Engineer: The target is phosphoheptose isomerase: MTYVFDIDGTICTVTDGEYSTAKPLQSRINKVNTLYDEGHEIIFQTARGMGRSDNSEAFAYAKFYEFTKKQLKDWGVRYHSLFLGKPSGDMYIDDKGIKDSDFFAN

The starting nanobody, numbered sequentially, is: EVQLVESGGGLVQAGESLRLSCAASGSLAGVFELGWYRQPPGKQREGVAAILDGETTAYAESVKGRFAISKANAKNTVYLQMNSLRPEDTAVYYCKVEKRGREYWGQGTQVTVSS

Backbone model:
């Protein structure tokens, strides 16, 4: 299967834009890594940096992509692709969606 | 509070190099972003290069391979090495520090590249 995960609030704690203070949720990361090792495709898509402007979306994308890539590596997360550019929103409605708490439940 | 003073701008010919410096009034340890931004004549300010969380570098596509950002923690200074300069690089260059959600900006240094 192909799994598309969020990052903030899903595999790490939510921050108020201070992404360097995010703490990994190691039990959830372990489950993601197990899915990776079982041969599933693991994709991350995040809204990091998309709710504000540095006068250039391309530069904001480059900054937060490099930062997030380093952070995922430091947390030991295994994955195939990382995408930014997810619109920032309060609720995501999707026919393939599942709540993080339901997916990672015991 | 962080105060920033840029230096090293000037008039150069296309193909030449310049090194910009940004001296900070306090420690650069623990800041989220150390960055260089520029405002070309008649245009909005745009990002050039950044060091994130002290380690991760990012560059605007237009400067990749030509510009290099670095820092010297002992001097509380961030640098921008600009090689193979082009007329399109003409701008006022600003140093930026982001710490705990607050942005601090220098007053800028003019870089002019003539053909």

Analyst: All structures and binding effects here are computed and would need confirming by experiment.

Engineer: How do L52I and T57I together affect binding?

Analyst: Predicted binding is essentially unaltered. In the binder's CDR2, L52 rests against target K63, while the similarly hydrophobic I52 also reaches target F64 and F67. Position 57 makes no lasting contact either way. The wider reach brings no clear gain, so the starting design remains the parent.

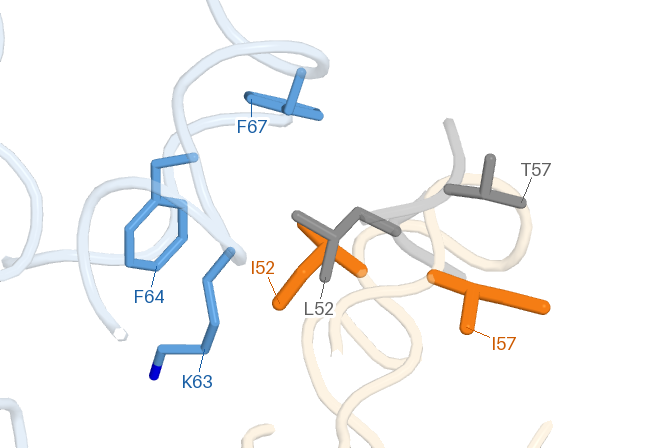
L52I and T57I, with old side chains in gray, new ones in orange, and target K63, F64 and F67 in blue. Dashes in these pictures mark polar contacts in a single prediction; the description keeps to bonds found in a majority of the models.

Engineer: Verdict on L52Y?

Analyst: Highly detrimental to predicted binding. The design has no reliable docked position. Tyrosine's rigid ring may be too bulky for the space leucine occupies beside target K63.

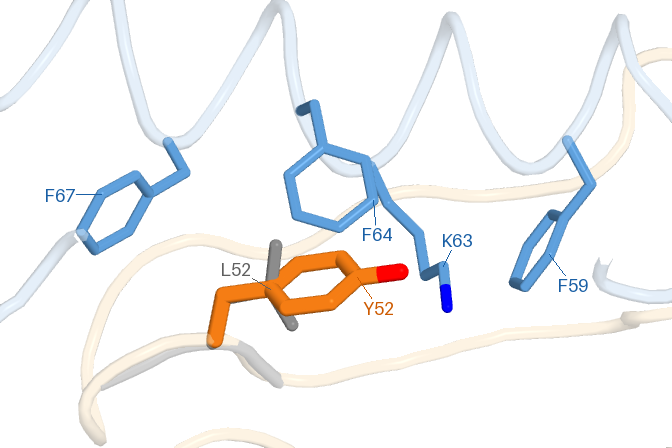
L52Y overlaid on the parent's pose, with target F59, K63, F64 and F67.

Engineer: Could E33L boost predicted affinity?

Analyst: No, it is predicted to reduce affinity sharply. E33, in CDR1, forms a salt bridge with target K63. Leucine cannot pair with that positive charge, which may be why no convincing complex emerges.

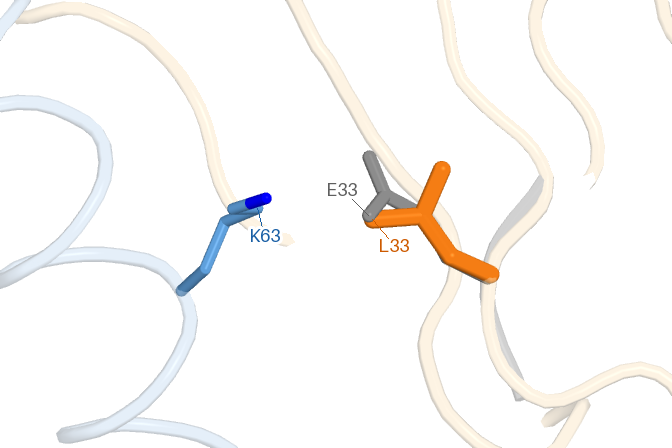
E33L overlaid on the parent's pose, with target K63.

Engineer: What's the binding verdict on A50I with L52R?

Analyst: Unfavorable: much weaker predicted binding, with the placement uncertain. Both original CDR2 residues lie against target K63. Isoleucine adds bulk and arginine brings a positive charge near that lysine, so either could be responsible.

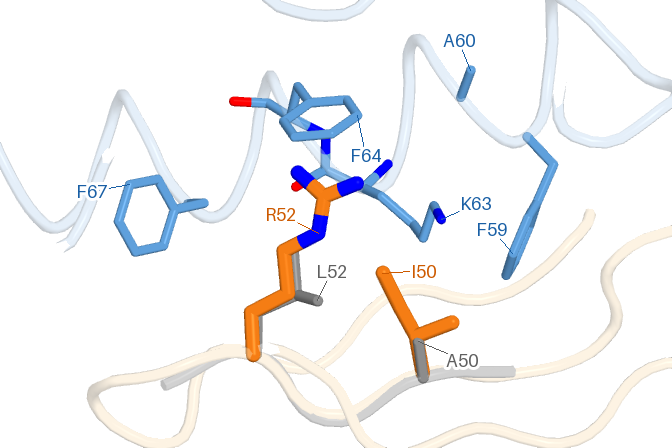
A50I and L52R overlaid on the parent's pose, with target F59, A60, K63, F64 and F67.

Engineer: Characterize the effect of T56S.

Analyst: Predicted binding improves, and this design becomes the parent. Neither threonine nor serine at this CDR2 position steadily touches the target. Elsewhere, binder Y37 and K96 gain hydrogen bonds to target N55 and S53 respectively, and binder R45 gains a salt bridge to target D54. Any benefit of dropping the methyl group appears indirect.

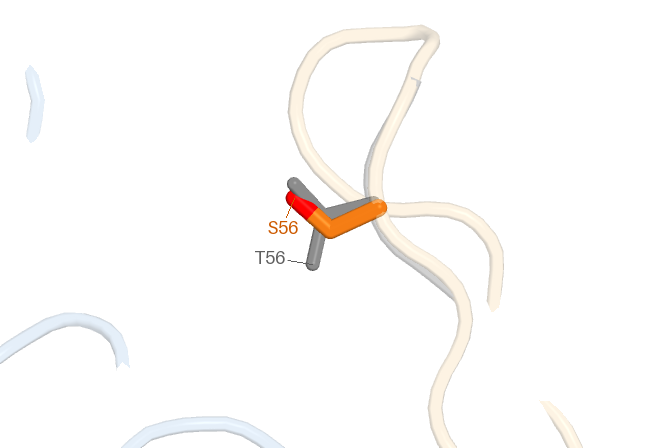
T56S, with the old binder overlaid on the new pose and no target residue close enough to draw.

Engineer: Your verdict on L52G?

Analyst: Very detrimental in the prediction, leaving no dependable pose. In this parent, L52 nestles against target K63 and F64. Glycine removes that hydrophobic support and may also loosen the loop.

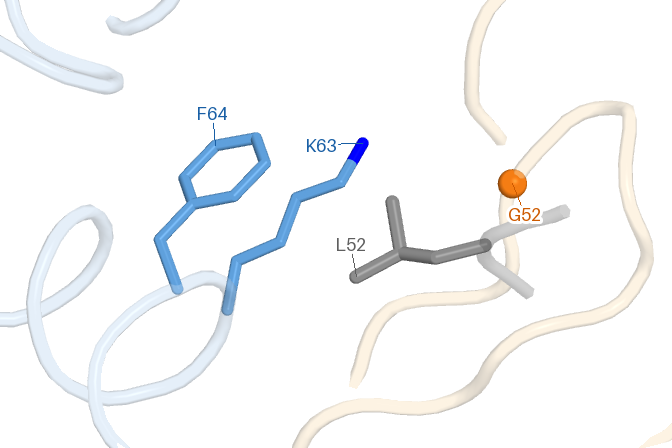
L52G with target K63 and F64.

Engineer: Could E98F with E103D strengthen predicted binding?

Analyst: Yes, they are expected to, and both carry forward. In CDR3, E98 has a salt bridge to target R52, whereas F98 lies across target G17, E18 and R52. The shorter D103 keeps a hydrogen bond to target S53, but loses E103's bond to that residue's backbone and its packing against R52 and S53. Broader aromatic contact may outweigh the losses, though the replacements' contributions cannot be separated.

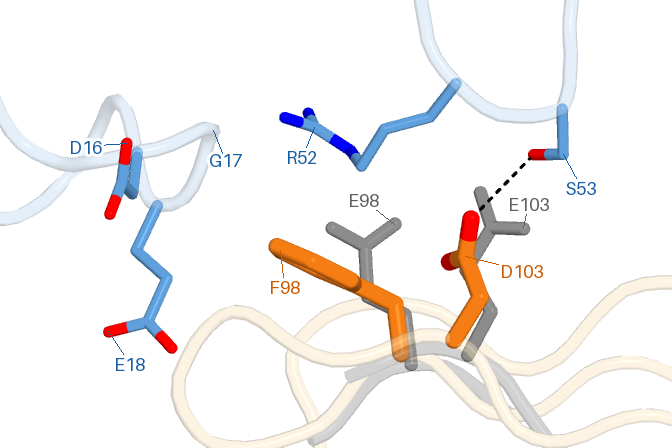
E98F and E103D with target D16, G17, E18, R52 and S53.

Engineer: What's the binding verdict on A50F?

Analyst: Unfavorable: binding is expected to be far weaker. Binder A50 only grazes target F59 and K63, yet phenylalanine leaves the design without a credible pose. Light contact need not mean there is room for a ring.

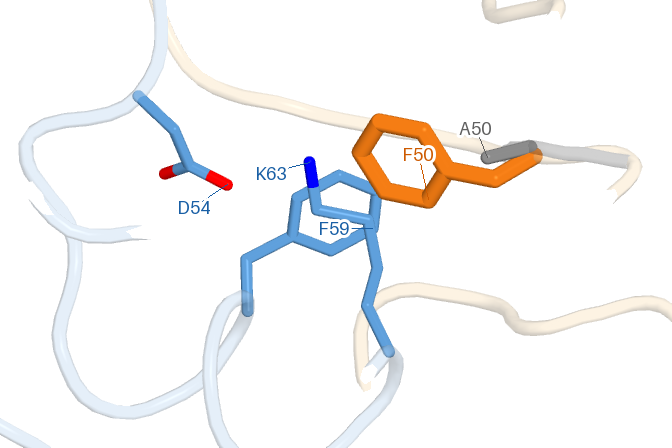
A50F overlaid on the parent's pose, with target D54, F59 and K63.

Engineer: Describe the effect of Y59E.

Analyst: Modelled binding suffers badly. Both residues at this CDR2 position merely brush target F59 and A62, so local contacts explain little. Farther away, binder F32 loses contact with target T21, and binder K96 loses its hydrogen bond to target S53. Exchanging a ring for a charge may shift how the binder sits.

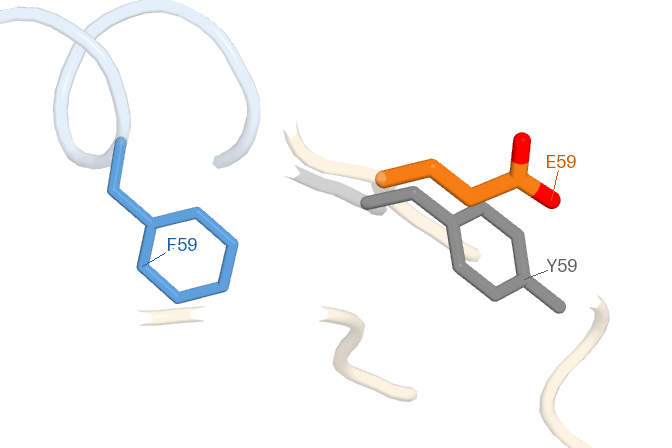
Binder Y59E with target F59.

Engineer: Verdict on G101R?

Analyst: Beneficial to predicted binding, making this the new parent. In CDR3, G101 offers just a backbone hydrogen bond to target E18. Arginine keeps it, lies against target D16 and E18, and forms a salt bridge with D16, plausibly suiting this acidic loop.

Elsewhere, binder Y37 meets target D54, and binder K96 and D103 gain salt bridges to target D54 and R52 respectively. Hydrogen bonds from binder K96 to target S53 and from binder R100's backbone to target E18 disappear.

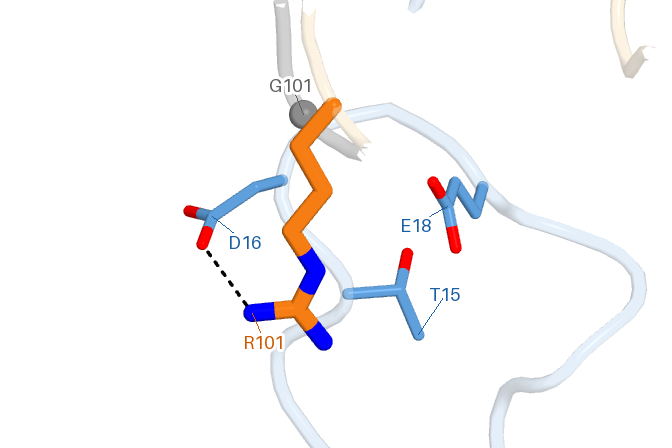
G101R with target T15, D16 and E18.

Engineer: Could R100K raise predicted affinity?

Analyst: No, computed affinity stays about level, and the parent stands. R100, in CDR3, hardly reaches target E18, while K100 keeps the positive charge and hydrogen-bonds to E18 through backbone. Binder D103 also gains a hydrogen bond to target S53, and binder W105 settles against S53, without clear benefit.

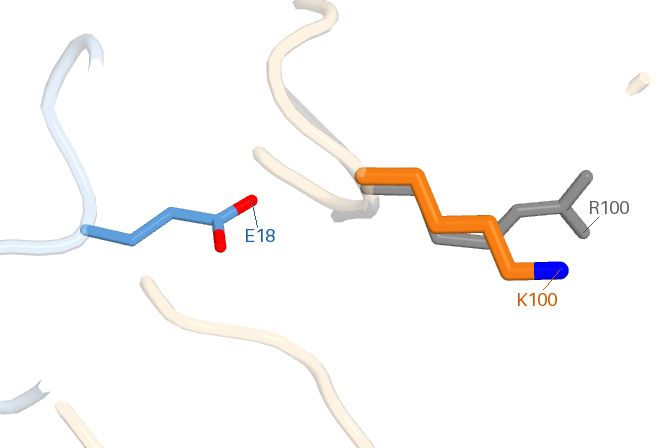
R100K with target E18.

Engineer: What's the binding verdict on R101D?

Analyst: Unfavorable: far weaker predicted binding and no trustworthy pose. Aspartate gives up arginine's salt bridge to target D16 and puts negative charge near D16 and E18, which probably repel it.

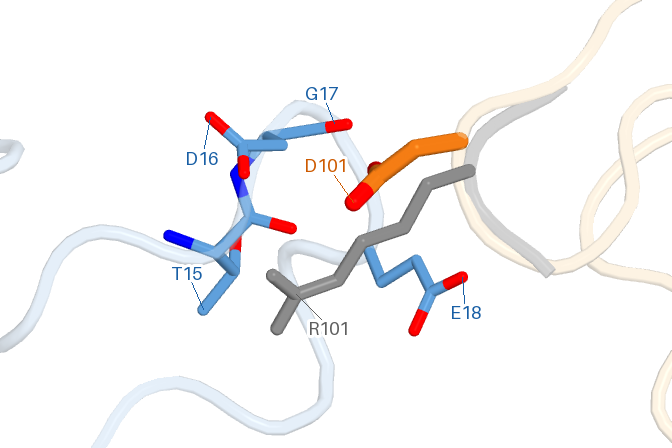
R101D overlaid on the parent's pose, with target T15, D16, G17 and E18.

Engineer: Characterize the effect of F98E with K99R.

Analyst: Predicted binding suffers greatly. E98 regains the salt bridge to target R52 but gives up the ring's contact with target G17 and E18. Neither residue at neighboring position 99 engages the target steadily.

Binder F32 moves from target E18 and T21 to F64 and F67, binder E33 gains packing against target K63, and binder D53 loses its hydrogen bond to target S20. Losing the ring may drive this rearrangement, but K99R could contribute.

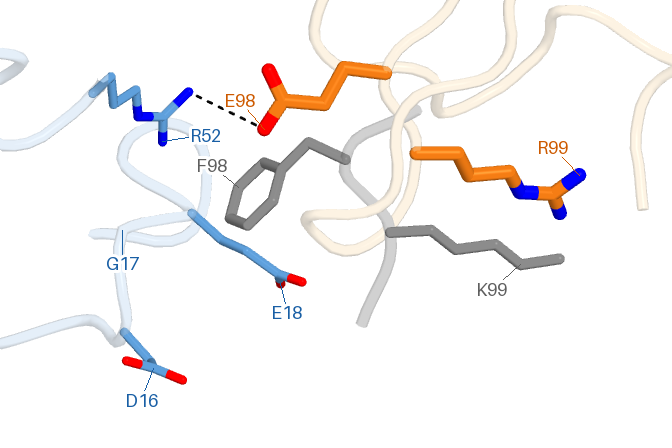
F98E and K99R with target D16, G17, E18 and R52.

Engineer: And the verdict on S56A?

Analyst: Neutral for predicted binding, so the parent keeps serine. Neither side chain holds a target contact, although binder W105 gains one with target S53. The serine hydroxyl seems dispensable.

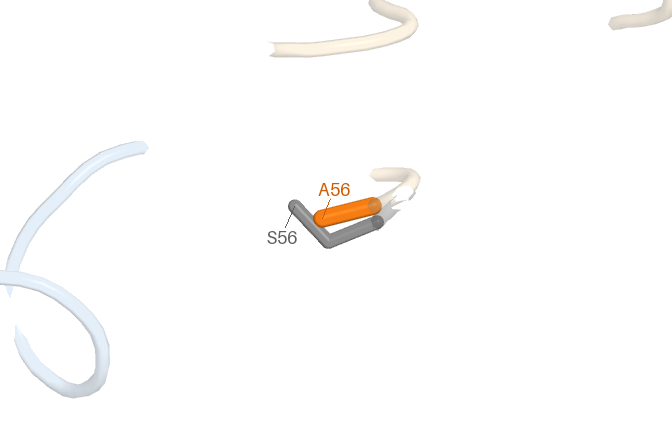
S56A, with no target residue close enough to draw.

Engineer: Could L52A boost predicted binding?

Analyst: No, it is expected to weaken binding severely, with no well-defined complex. Alanine is probably too short to replace leucine against target K63 and F64. Since it fares like glycine, lost packing is a better shared explanation than added flexibility.

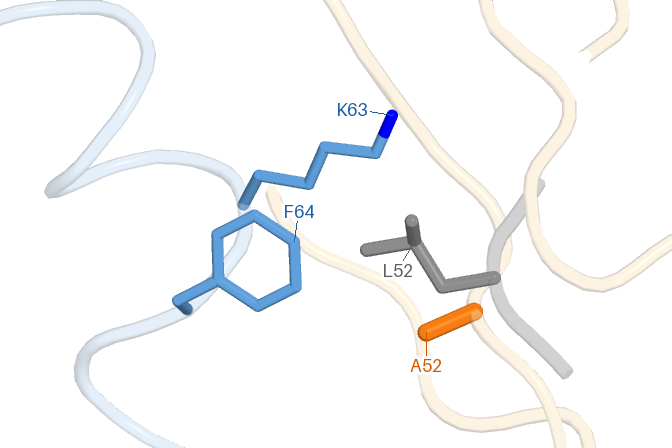
L52A with target K63 and F64.

Engineer: What's the binding verdict on Y59F with R101N?

Analyst: Unfavorable: much weaker computed binding. Like tyrosine, the binder's new F59 only skims target F59 and A62. N101 still touches target D16 but loses the salt bridge and its contacts with target E18. Binder K96 also loses its salt bridge to target D54. These losses point toward R101N, though removing the tyrosine hydroxyl may matter too.

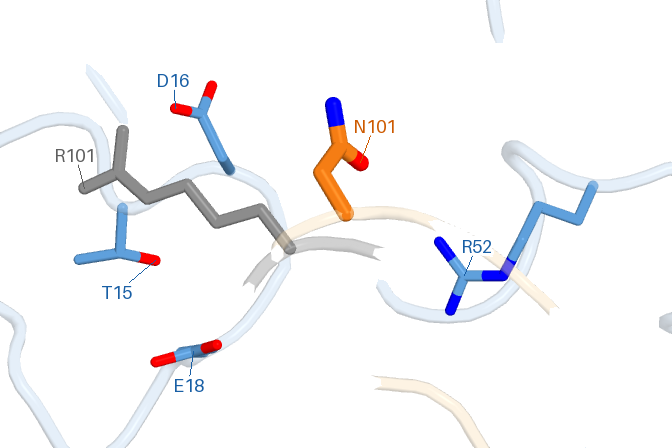
R101N with target T15, D16, E18 and R52.

Engineer: Which design is best overall?

Analyst: The one carrying T56S, E98F, G101R and E103D. It has a confidently modelled interface and is predicted to bind far better than the start.

Its sequence is: EVQLVESGGGLVQAGESLRLSCAASGSLAGVFELGWYRQPPGKQREGVAAILDGESTAYAESVKGRFAISKANAKNTVYLQMNSLRPEDTAVYYCKVFKRRRDYWGQGTQVTVSS

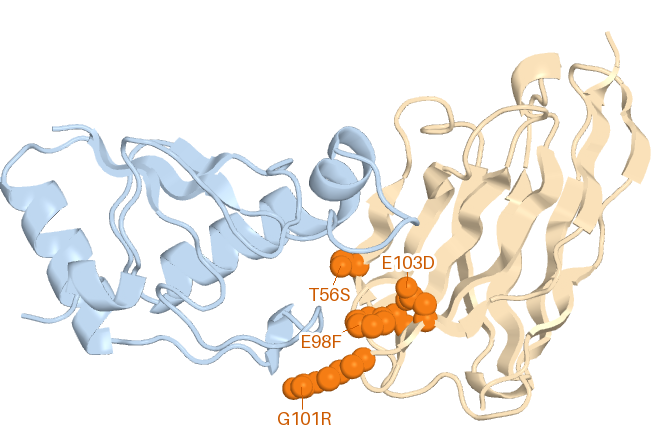
The final complex, with the target pale blue, the binder pale orange and side chains that differ from the start as orange spheres.

Engineer: What does this target want from a binder?

Analyst: Around target K63, the predictions favor an acidic partner at binder position 33, a small residue at 50 and a medium-sized aliphatic one at 52. Binder Y37 hydrogen-bonds to K63, and binder A58 lies against target A62 and K63.

At the target's acidic D16 and E18, they favor arginine at binder 101, with phenylalanine at 98 spanning target G17, E18 and R52. Binder K96 and D103 supply opposite charges for target D54 and R52, while binder F32 and D53 engage target T21 and S20. Away from direct contact, serine or alanine suits position 56.

They disfavor leucine at 33, a ring at 50, tiny residues or tyrosine at 52, and negative charge at 59 or 101.